# Designing a minibinder against ribonuclease VapC

The target is ribonuclease VapC from Betaproteobacteria, or possibly one domain of it. Its binding site is mostly helical, with adjoining loops, and mixes hydrophobic side chains with charged ones.

Target sequence: MYLLDTNVVSELRKGPRANEGVVSFFAALKPEDIYLAVQTIGELRRGLDTIRGRDDEDQASRVEAWLDLIVTDHAARILGFDLDCAQVWGRLLSPNPRRPIDKQIAAIGLIYNLTVVTRNTADFARTGVRLLNPFT

Starting binder, 90 residues: MNAEEADKVLSAAIAIVERKSSIVAIAVFYFLEELAKLPEYFSKGDRKLLIELGDAFLNGGDPDAIVEELKKVKARFNEAAPSFGYRPHQ

Predicted structure:
């Protein structure tokens, strides 16, 4: 059971240039094995807004169709940030307040017993969450 | 993109659509869009079909129907492969 960091999901936008390990990871998994954090949905929406600010309407339309499809079809596996997550997050921030969003994702991963999938495993070091870097 | 690379991209797209994950739909769209730029390996009809199938998957189309059509494109690619000096391994 996996919780995807934004950098793994965003890699998919590269199509044939996407990292081969990331492509293989997704090719091996069923949708039921994959979770997303609400923070990741917010980051994907920010990326769409940036594309629209650049007036690339064809790309914006494709990314928007994709995001709408995820939100509709994966709704049950998009995890919110509740009170239990917030308390874990506070403990993760105490020794080092850097990368608060990454630590929110780690808190969700700990509460739901999920492996966080990310290019940047060092960013999650010492959180105690299980990690997988598919980019290798 | 050479024929071996095109074969890998097409095979990866089929495998990914078979998993029925909407998260990967944008990757599949771009995989198929790149293949549609290759008149040396795909007929005009198949290049149009690749675009249509990628768009369908991105907009929530039936993955089983899309896989069925992609496998037909793969079969035609394999049949044509000797004509462009390529021998598919699988």
């Amino acid at each position: 059971m996996y919780l995807l960091d934004t950098n793994v999901v965003s890699e998919l936008r590269k199509g044939p240039r996407a990292n081969e390990g990331v492509v293989s990871f997704f090719a091996a998994l069923k949708p039921e094995d994959i979770y997303l954090a609400v923070q990741t949905i917010g980051e994907l929406r920010r990326g769409l807004d940036t594309i629209r600010g650049r007036d690339d309407e064809d790309q914006a339309s494709r990314v928007e169709a994709w995001l709408d499809l995820i939100v509709t079809d994966h709704a049950a596996r998009i995890l919110g940030f509740d009170l239990d997550c917030a308390q874990v997050w506070g403990r993760l921030l105490s020794p080092n307040p850097r990368r608060p969003i990454d630590k929110q994702i780690a808190a969700i991963g700990l509460i739901y017993n999920l492996t966080v999938v990310t290019r940047n495993t060092a960013d999650f070091a010492r959180t105690g969450v299980r990690l997988l870097n598919p980019f290798t | 993109m050479n024929a071996e690379e095109a074969d890998k991209v097409l095979s990866a797209a089929i495998a990914i659509v078979e998993r029925k994950s909407s998260i990967v739909a944008i990757a599949v769209f771009y995989f198929l869009e790149e293949l549609a730029k290759l008149p040396e390996y795909f007929s005009k009809g198949d290049r149009k079909l690749l675009i249509e199938l990628g768009d369908a998957f991105l907009n929530g189309g039936d993955p089983d129907a899309i896989v069925e059509e992609l496998k037909k494109v793969k079969a035609r690619f394999n049949e044509a492969a000797p004509s462009f000096g390529y021998r598919p391994h699988q």

The site includes the target's nonpolar Leu12, Val23, Phe26 and Ala27, a loop holding Gly15 and Pro16, and a helical stretch bearing Arg62, Trp66 and Asp73. All structures and binding outcomes here are computer predictions, not measurements.

Each variant is built on the running best, initially the starting binder, and compared with it. Edits always refer to the binder.

## Variant 1

Problem: Suppose someone swaps in M1I+K20H. Would that be an upgrade for binding?

Solution: No, the prediction is more of a wash. Both positions lie in binder loops. Neither Met1 nor Ile1 makes lasting contact, and His20 only grazes the target's Pro31, as Lys20 does. The edits are set aside.

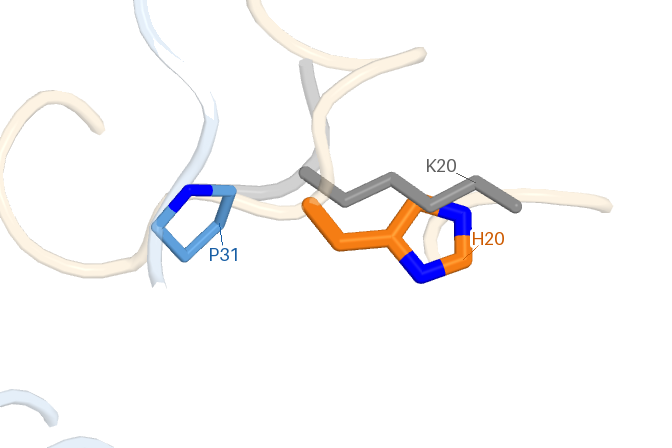
K20H is shown with the old side chain in gray, the new one in orange and the target's Pro31 in blue. These views use one predicted model apiece and draw its polar contacts as dashes; a bond that most other predictions lack is treated as absent in the text.

## Variant 2

Problem: Could Y30I+L58T give the binder a tighter hold on the target?

Solution: No, a looser hold is predicted, and the pair is dropped. On binder helix 2, Ile30 keeps tyrosine's contacts with the target's Arg13 and Gly15 but misses Arg62. On helix 3, Leu58 rests against the target's Arg62 and Trp66, whereas the small, polar threonine only skims the surface. Either loss of packing could be responsible.

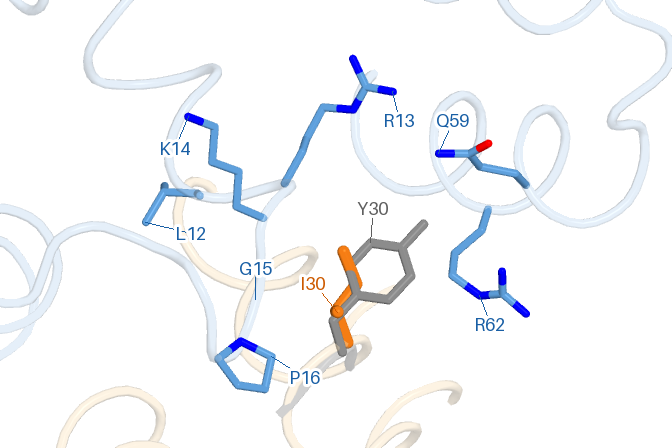
Y30I is shown with target residues including Arg13, Gly15 and Arg62.

## Variant 3

Problem: How does A27V+F29E alter the interaction between binder and target?

Solution: It leaves the modelled interaction essentially unaltered. On binder helix 2, Val27 meets the target's Leu12 as alanine does, and Glu29 keeps phenylalanine's contact with the target's Arg62 while adding a salt bridge. The binder's Tyr30 gains hydrogen bonds, but its Phe31 loses the target's Gly15 and Pro16. Gains and losses may cancel, and the running best stands.

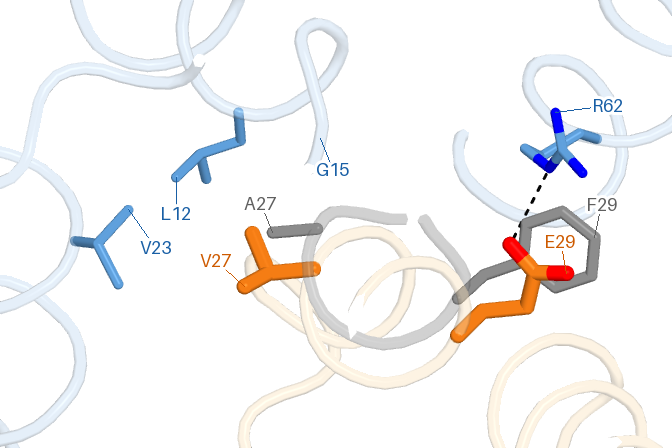
A27V+F29E is shown with the target's Leu12, Gly15, Val23 and Arg62.

## Variant 4

Problem: Would F31W+L58F likely compromise the binder's hold?

Solution: Yes, it is predicted to, so the pair is not kept. On binder helix 2, Trp31 retains contact with the target's Gly15, Pro16 and Val23 and adds a hydrogen bond to the Gly15 backbone. The binder's Phe58 adds the target's Ala65 to leucine's contacts. These gains do not explain the decline, though tryptophan may be too bulky beside the loop.

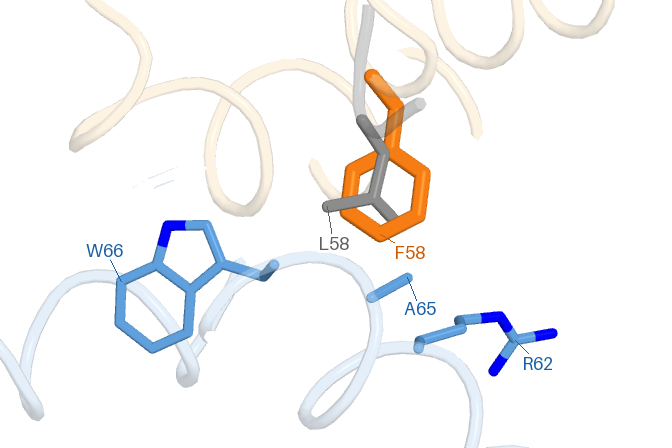
L58F is shown with the target's Arg62, Ala65 and Trp66.

## Variant 5

Problem: Suppose E34Y is swapped in. Is that an upgrade?

Solution: No, computed binding is about the same. Glutamate and tyrosine both lean on the target's Pro16 from binder helix 2, and the ring finds no new partner. The binder keeps Glu34.

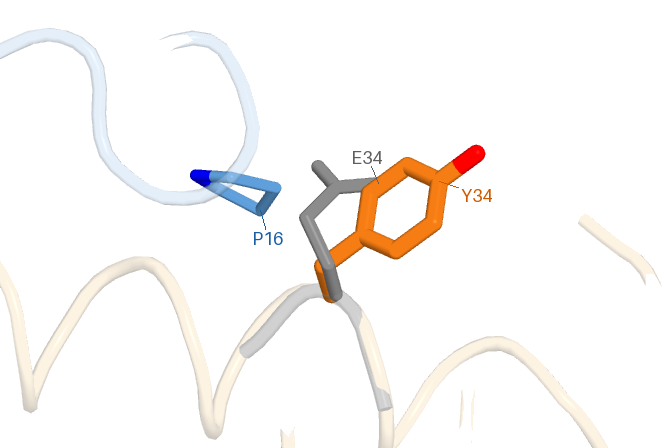
E34Y is shown beside the target's Pro16.

## Variant 6

Problem: Could R19M+A25L tighten the binder's hold?

Solution: No, the modelled hold is looser. On binder helix 1, Arg19 lies against the target's Ala27 and Leu29 and hydrogen-bonds to the Ala27 backbone. Methionine exchanges all of this for contact with the target's Phe26. On helix 2, Leu25 only brushes the target's Trp66 and Leu69, as alanine does. The two effects cannot be separated, and neither edit is kept.

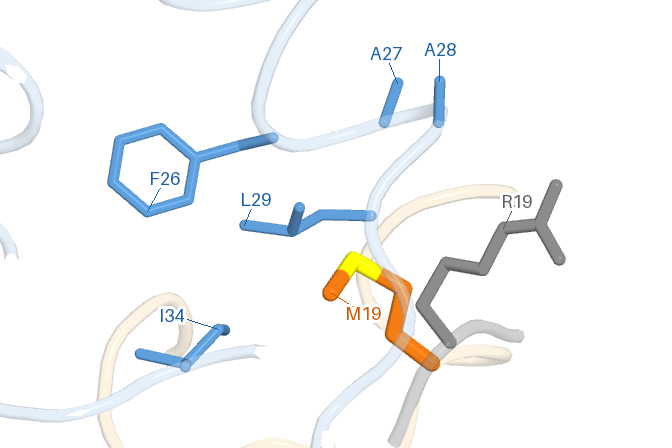
R19M is shown with target residues including Phe26, Ala27 and Leu29.

## Variant 7

Problem: How does R19T alter the interaction?

Solution: The predicted interaction is enhanced, and R19T enters the running best. The binder's Thr19 gives up arginine's hydrogen bond and its contact with the target's Leu29 but, unlike methionine, stays against the target's Ala27. A compact side chain may hold that spot with less loss of flexibility, though the contacts alone do not explain the gain.

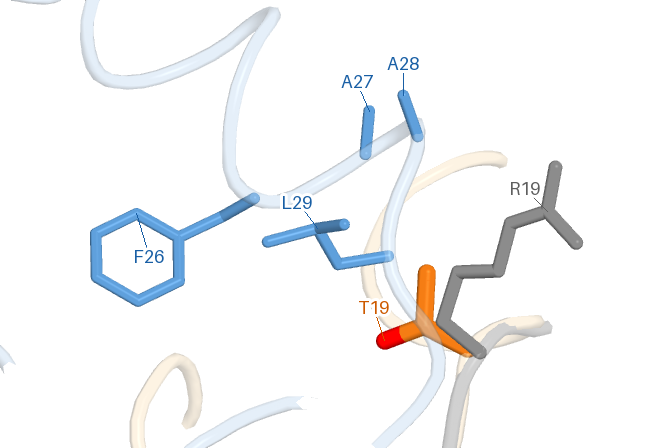
R19T is shown with the target's Phe26, Ala27, Ala28 and Leu29.

## Variant 8

Problem: Would I26V likely compromise the hold?

Solution: Yes, a weaker hold is expected. From binder helix 2, Ile26 touches the target's Leu12, Arg13, Arg62 and Trp66. Valine is one carbon smaller and no longer reaches Arg62, which suggests that it underfills the space. Ile26 stays.

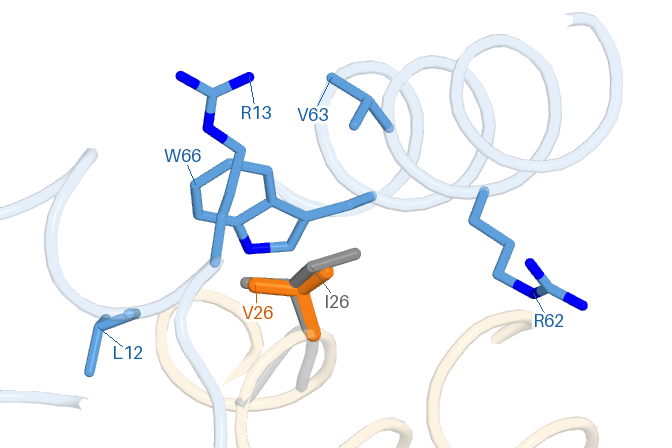
I26V is shown among the target's Leu12, Arg13, Arg62, Val63 and Trp66.

## Variant 9

Problem: Suppose someone swaps in F31M+L58F. Would that be an upgrade?

Solution: Yes, a predicted upgrade, and both edits carry forward. The binder's Met31 keeps the target's Gly15 and Pro16 while losing Val23, and its Phe58 covers the target's Ala65 as well as Arg62 and Trp66. Variant 4 also contains L58F, so flexible methionine may suit the loop better than tryptophan, although those designs differ at position 19 too.

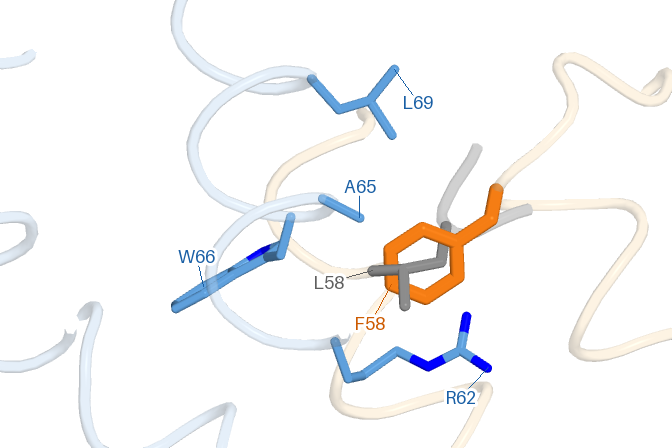
L58F is shown with the target's Arg62, Ala65, Trp66 and Leu69.

## Variant 10

Problem: Could E40D give the binder a tighter hold?

Solution: No, the computed hold stays similar. The edit shortens an acidic side chain in a binder loop, and neither version engages the target consistently. The running best is unchanged.

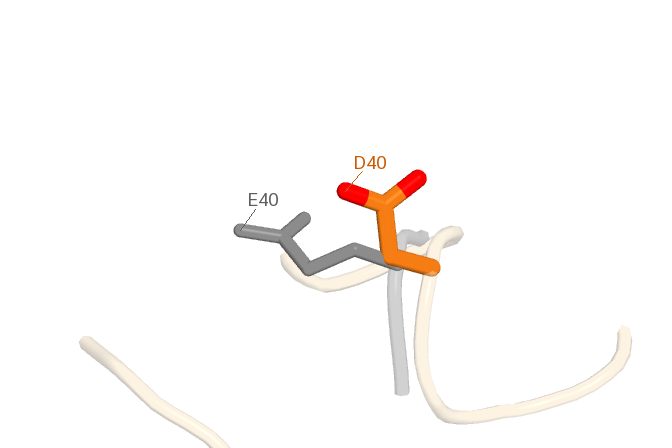
E40D is shown with no target residue near enough to draw.

## Variant 11

Problem: What does V24M do to the interaction?

Solution: The predicted interaction is greatly diminished, so the binder keeps Val24. This helix 2 valine sits against the target's Phe26. Methionine also reaches the target's Leu12, but the binder's Ile23 loses the target's Phe26 and Ile70, and its Thr19 loses the target's Leu29. The longer side chain plausibly crowds a snug part of the interface.

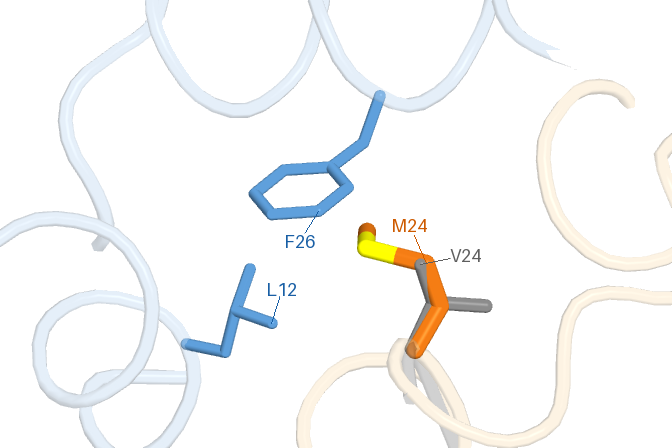
V24M is shown with the target's Leu12 and Phe26.

## Variant 12

Problem: Is A27L likely to compromise the hold?

Solution: Unlikely; the modelled hold stays about the same, and the edit is not adopted. On binder helix 2, alanine touches the target's Leu12, and leucine extends to Gly15 and Val23 as well. The binder's Thr19 and Ile23 lose the same contacts as in variant 11, so those losses alone cannot explain that variant's steep decline.

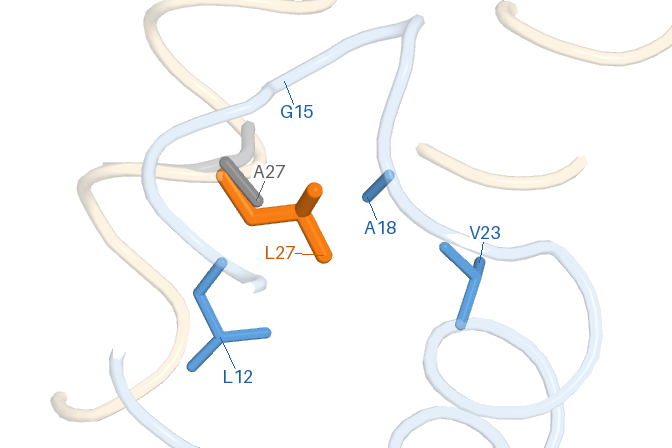
A27L is shown with the target's Leu12, Gly15, Ala18 and Val23.

## Variant 13

Problem: Suppose I16L is swapped in. Is that an upgrade for binding?

Solution: Yes, an upgrade is predicted, and I16L joins the running best. On binder helix 1, Leu16 keeps isoleucine's contacts with the target's Val23 and Ala27 and adds Phe26. The binder's Val24 picks up the target's Leu12, while its Thr19 loses the target's Leu29. Leucine matches isoleucine in size, so its different branching probably fits this nonpolar patch better.

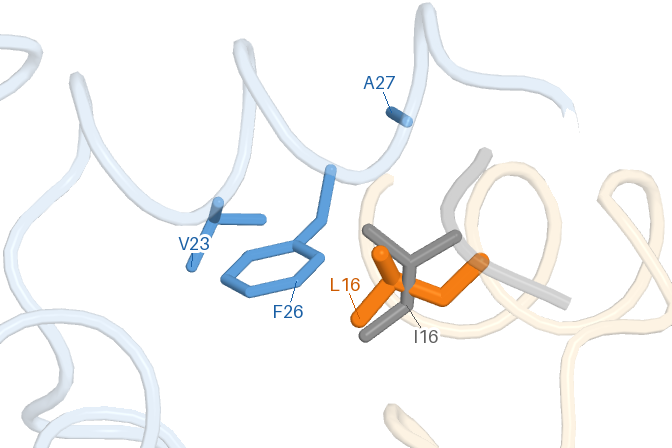
I16L is shown with the target's Val23, Phe26 and Ala27.

## Variant 14

Problem: Could V9F+A27N tighten the hold on the target?

Solution: No, the predicted hold is looser, and the pair is dropped. On binder helix 1, Phe9 meets the target's Pro16 as valine does. The binder's Asn27 keeps the target's Leu12, adds Gly15 and hydrogen-bonds to both backbones. Those bonds may not repay the cost of stripping water from an amide, or the ring at position 9 may be too large.

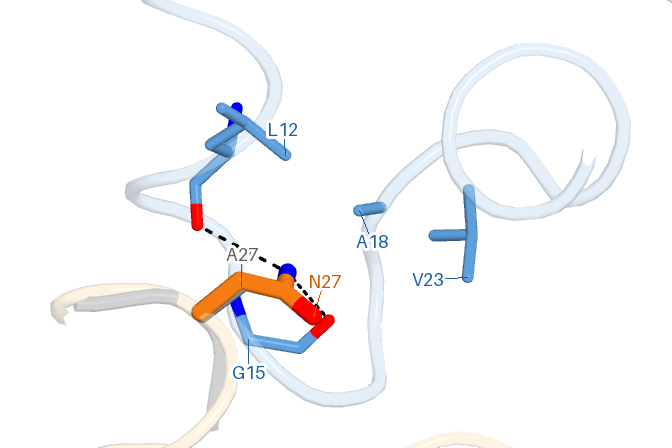
A27N is shown with the target's Leu12, Gly15, Ala18 and Val23.

## Variant 15

Problem: How does M1Q+M31F alter the interaction?

Solution: The computed interaction is diminished, and both methionines stay. The binder's Gln1 loses only a glancing contact with the target's Pro16. Its Phe31 meets the target's Gly15, Pro16 and Val23, as Met31 now does, but the binder's Val9, Leu16 and Val24 each lose a contact. The rigid ring may shift the surrounding packing, though this pair does not isolate it.

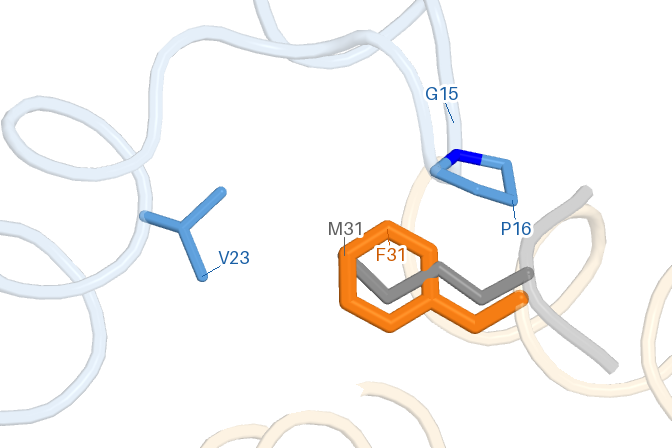
M31F is shown with the target's Gly15, Pro16 and Val23.

## Variant 16

Problem: Would V9I likely compromise the hold?

Solution: Unlikely; the hold is expected to stay much the same. The binder's slightly larger Ile9 rests on the target's Pro16 just as valine does, and its Val24 loses the target's Leu12 at no evident cost. Val9 stays.

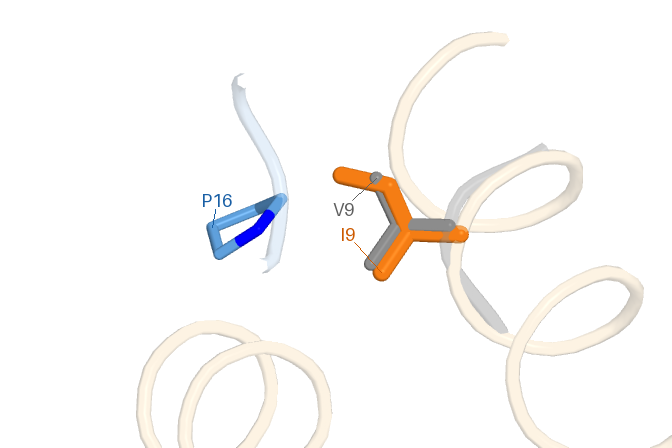
V9I is shown beside the target's Pro16.

## Variant 17

Problem: Suppose someone swaps in V9W. Would that be an upgrade?

Solution: No, it is a predicted downgrade and is not kept. Like valine, the binder's Trp9 lies against only the target's Pro16. The binder's Lys8 gains a salt bridge to the target's Glu20, and its Val24 loses the target's Leu12. That loss is tolerated in variant 16, so bulk at position 9 seems the likelier cause, which also fits variant 14.

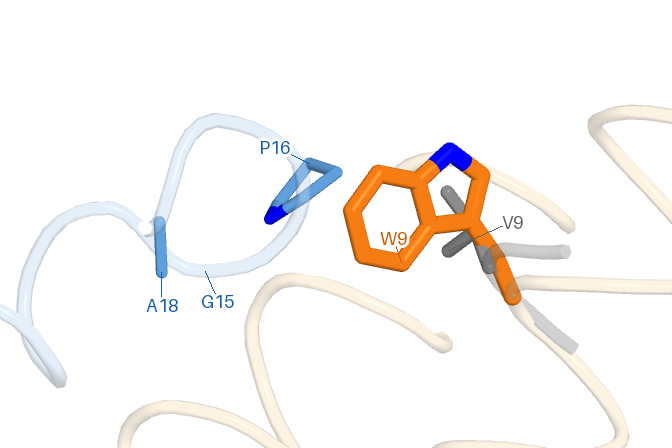
V9W is shown with the target's Gly15, Pro16 and Ala18.

## The overall best

The best design is variant 13, which carries I16L+R19T+F31M+L58F. Its predicted binding is far better than the starting binder's, and its interface is modelled with confidence.

Final sequence: MNAEEADKVLSAAIALVETKSSIVAIAVFYMLEELAKLPEYFSKGDRKLLIELGDAFFNGGDPDAIVEELKKVKARFNEAAPSFGYRPHQ

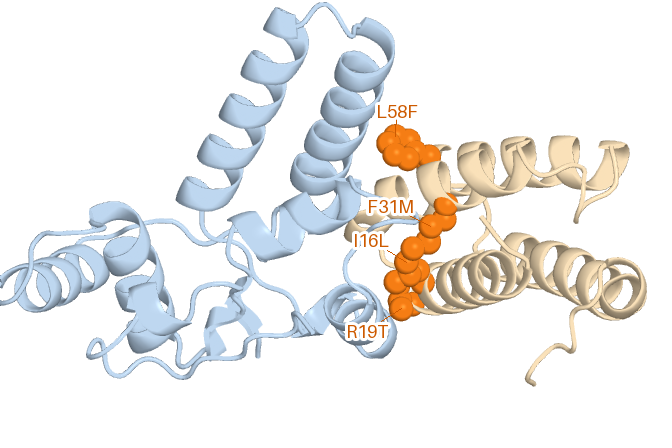
The final complex is shown with the target in pale blue, the binder in pale orange and the side chains that differ from the start as orange spheres.

## What this target wants from a binder

The predictions favor a closely fitted, largely nonpolar face on binder helix 2. Its Ile23, Val24 and Ile26 together cover the target's Leu12, Phe26 and Trp66, with valine preferred over methionine at 24 and isoleucine over valine at 26. The binder's Tyr30 spans the target's Arg13 and Arg62. At binder position 31, facing the target's Gly15 and Pro16, paired edits point to methionine over an aromatic ring.

On helix 1, the predictions favor leucine at 16 and threonine at 19, both against the target's Ala27, and valine or isoleucine at 9. On helix 3, the best design places Phe58 against the target's Arg62, Ala65 and Trp66, and Asp55 in a salt bridge with that arginine, though neither is tested alone. Binder position 27 tolerates alanine, valine or leucine, and the edits at 34 and 40 make little difference.

Above all, the predictions argue against methionine at binder position 24. They also disfavor shortening Ile26 or placing a large aromatic at 9 and, less certainly, asparagine at 27 or trimming positions 30 and 58 together. Extra hydrogen bonds and salt bridges do not reliably improve predicted binding here, and side-chain size and shape appear to matter more.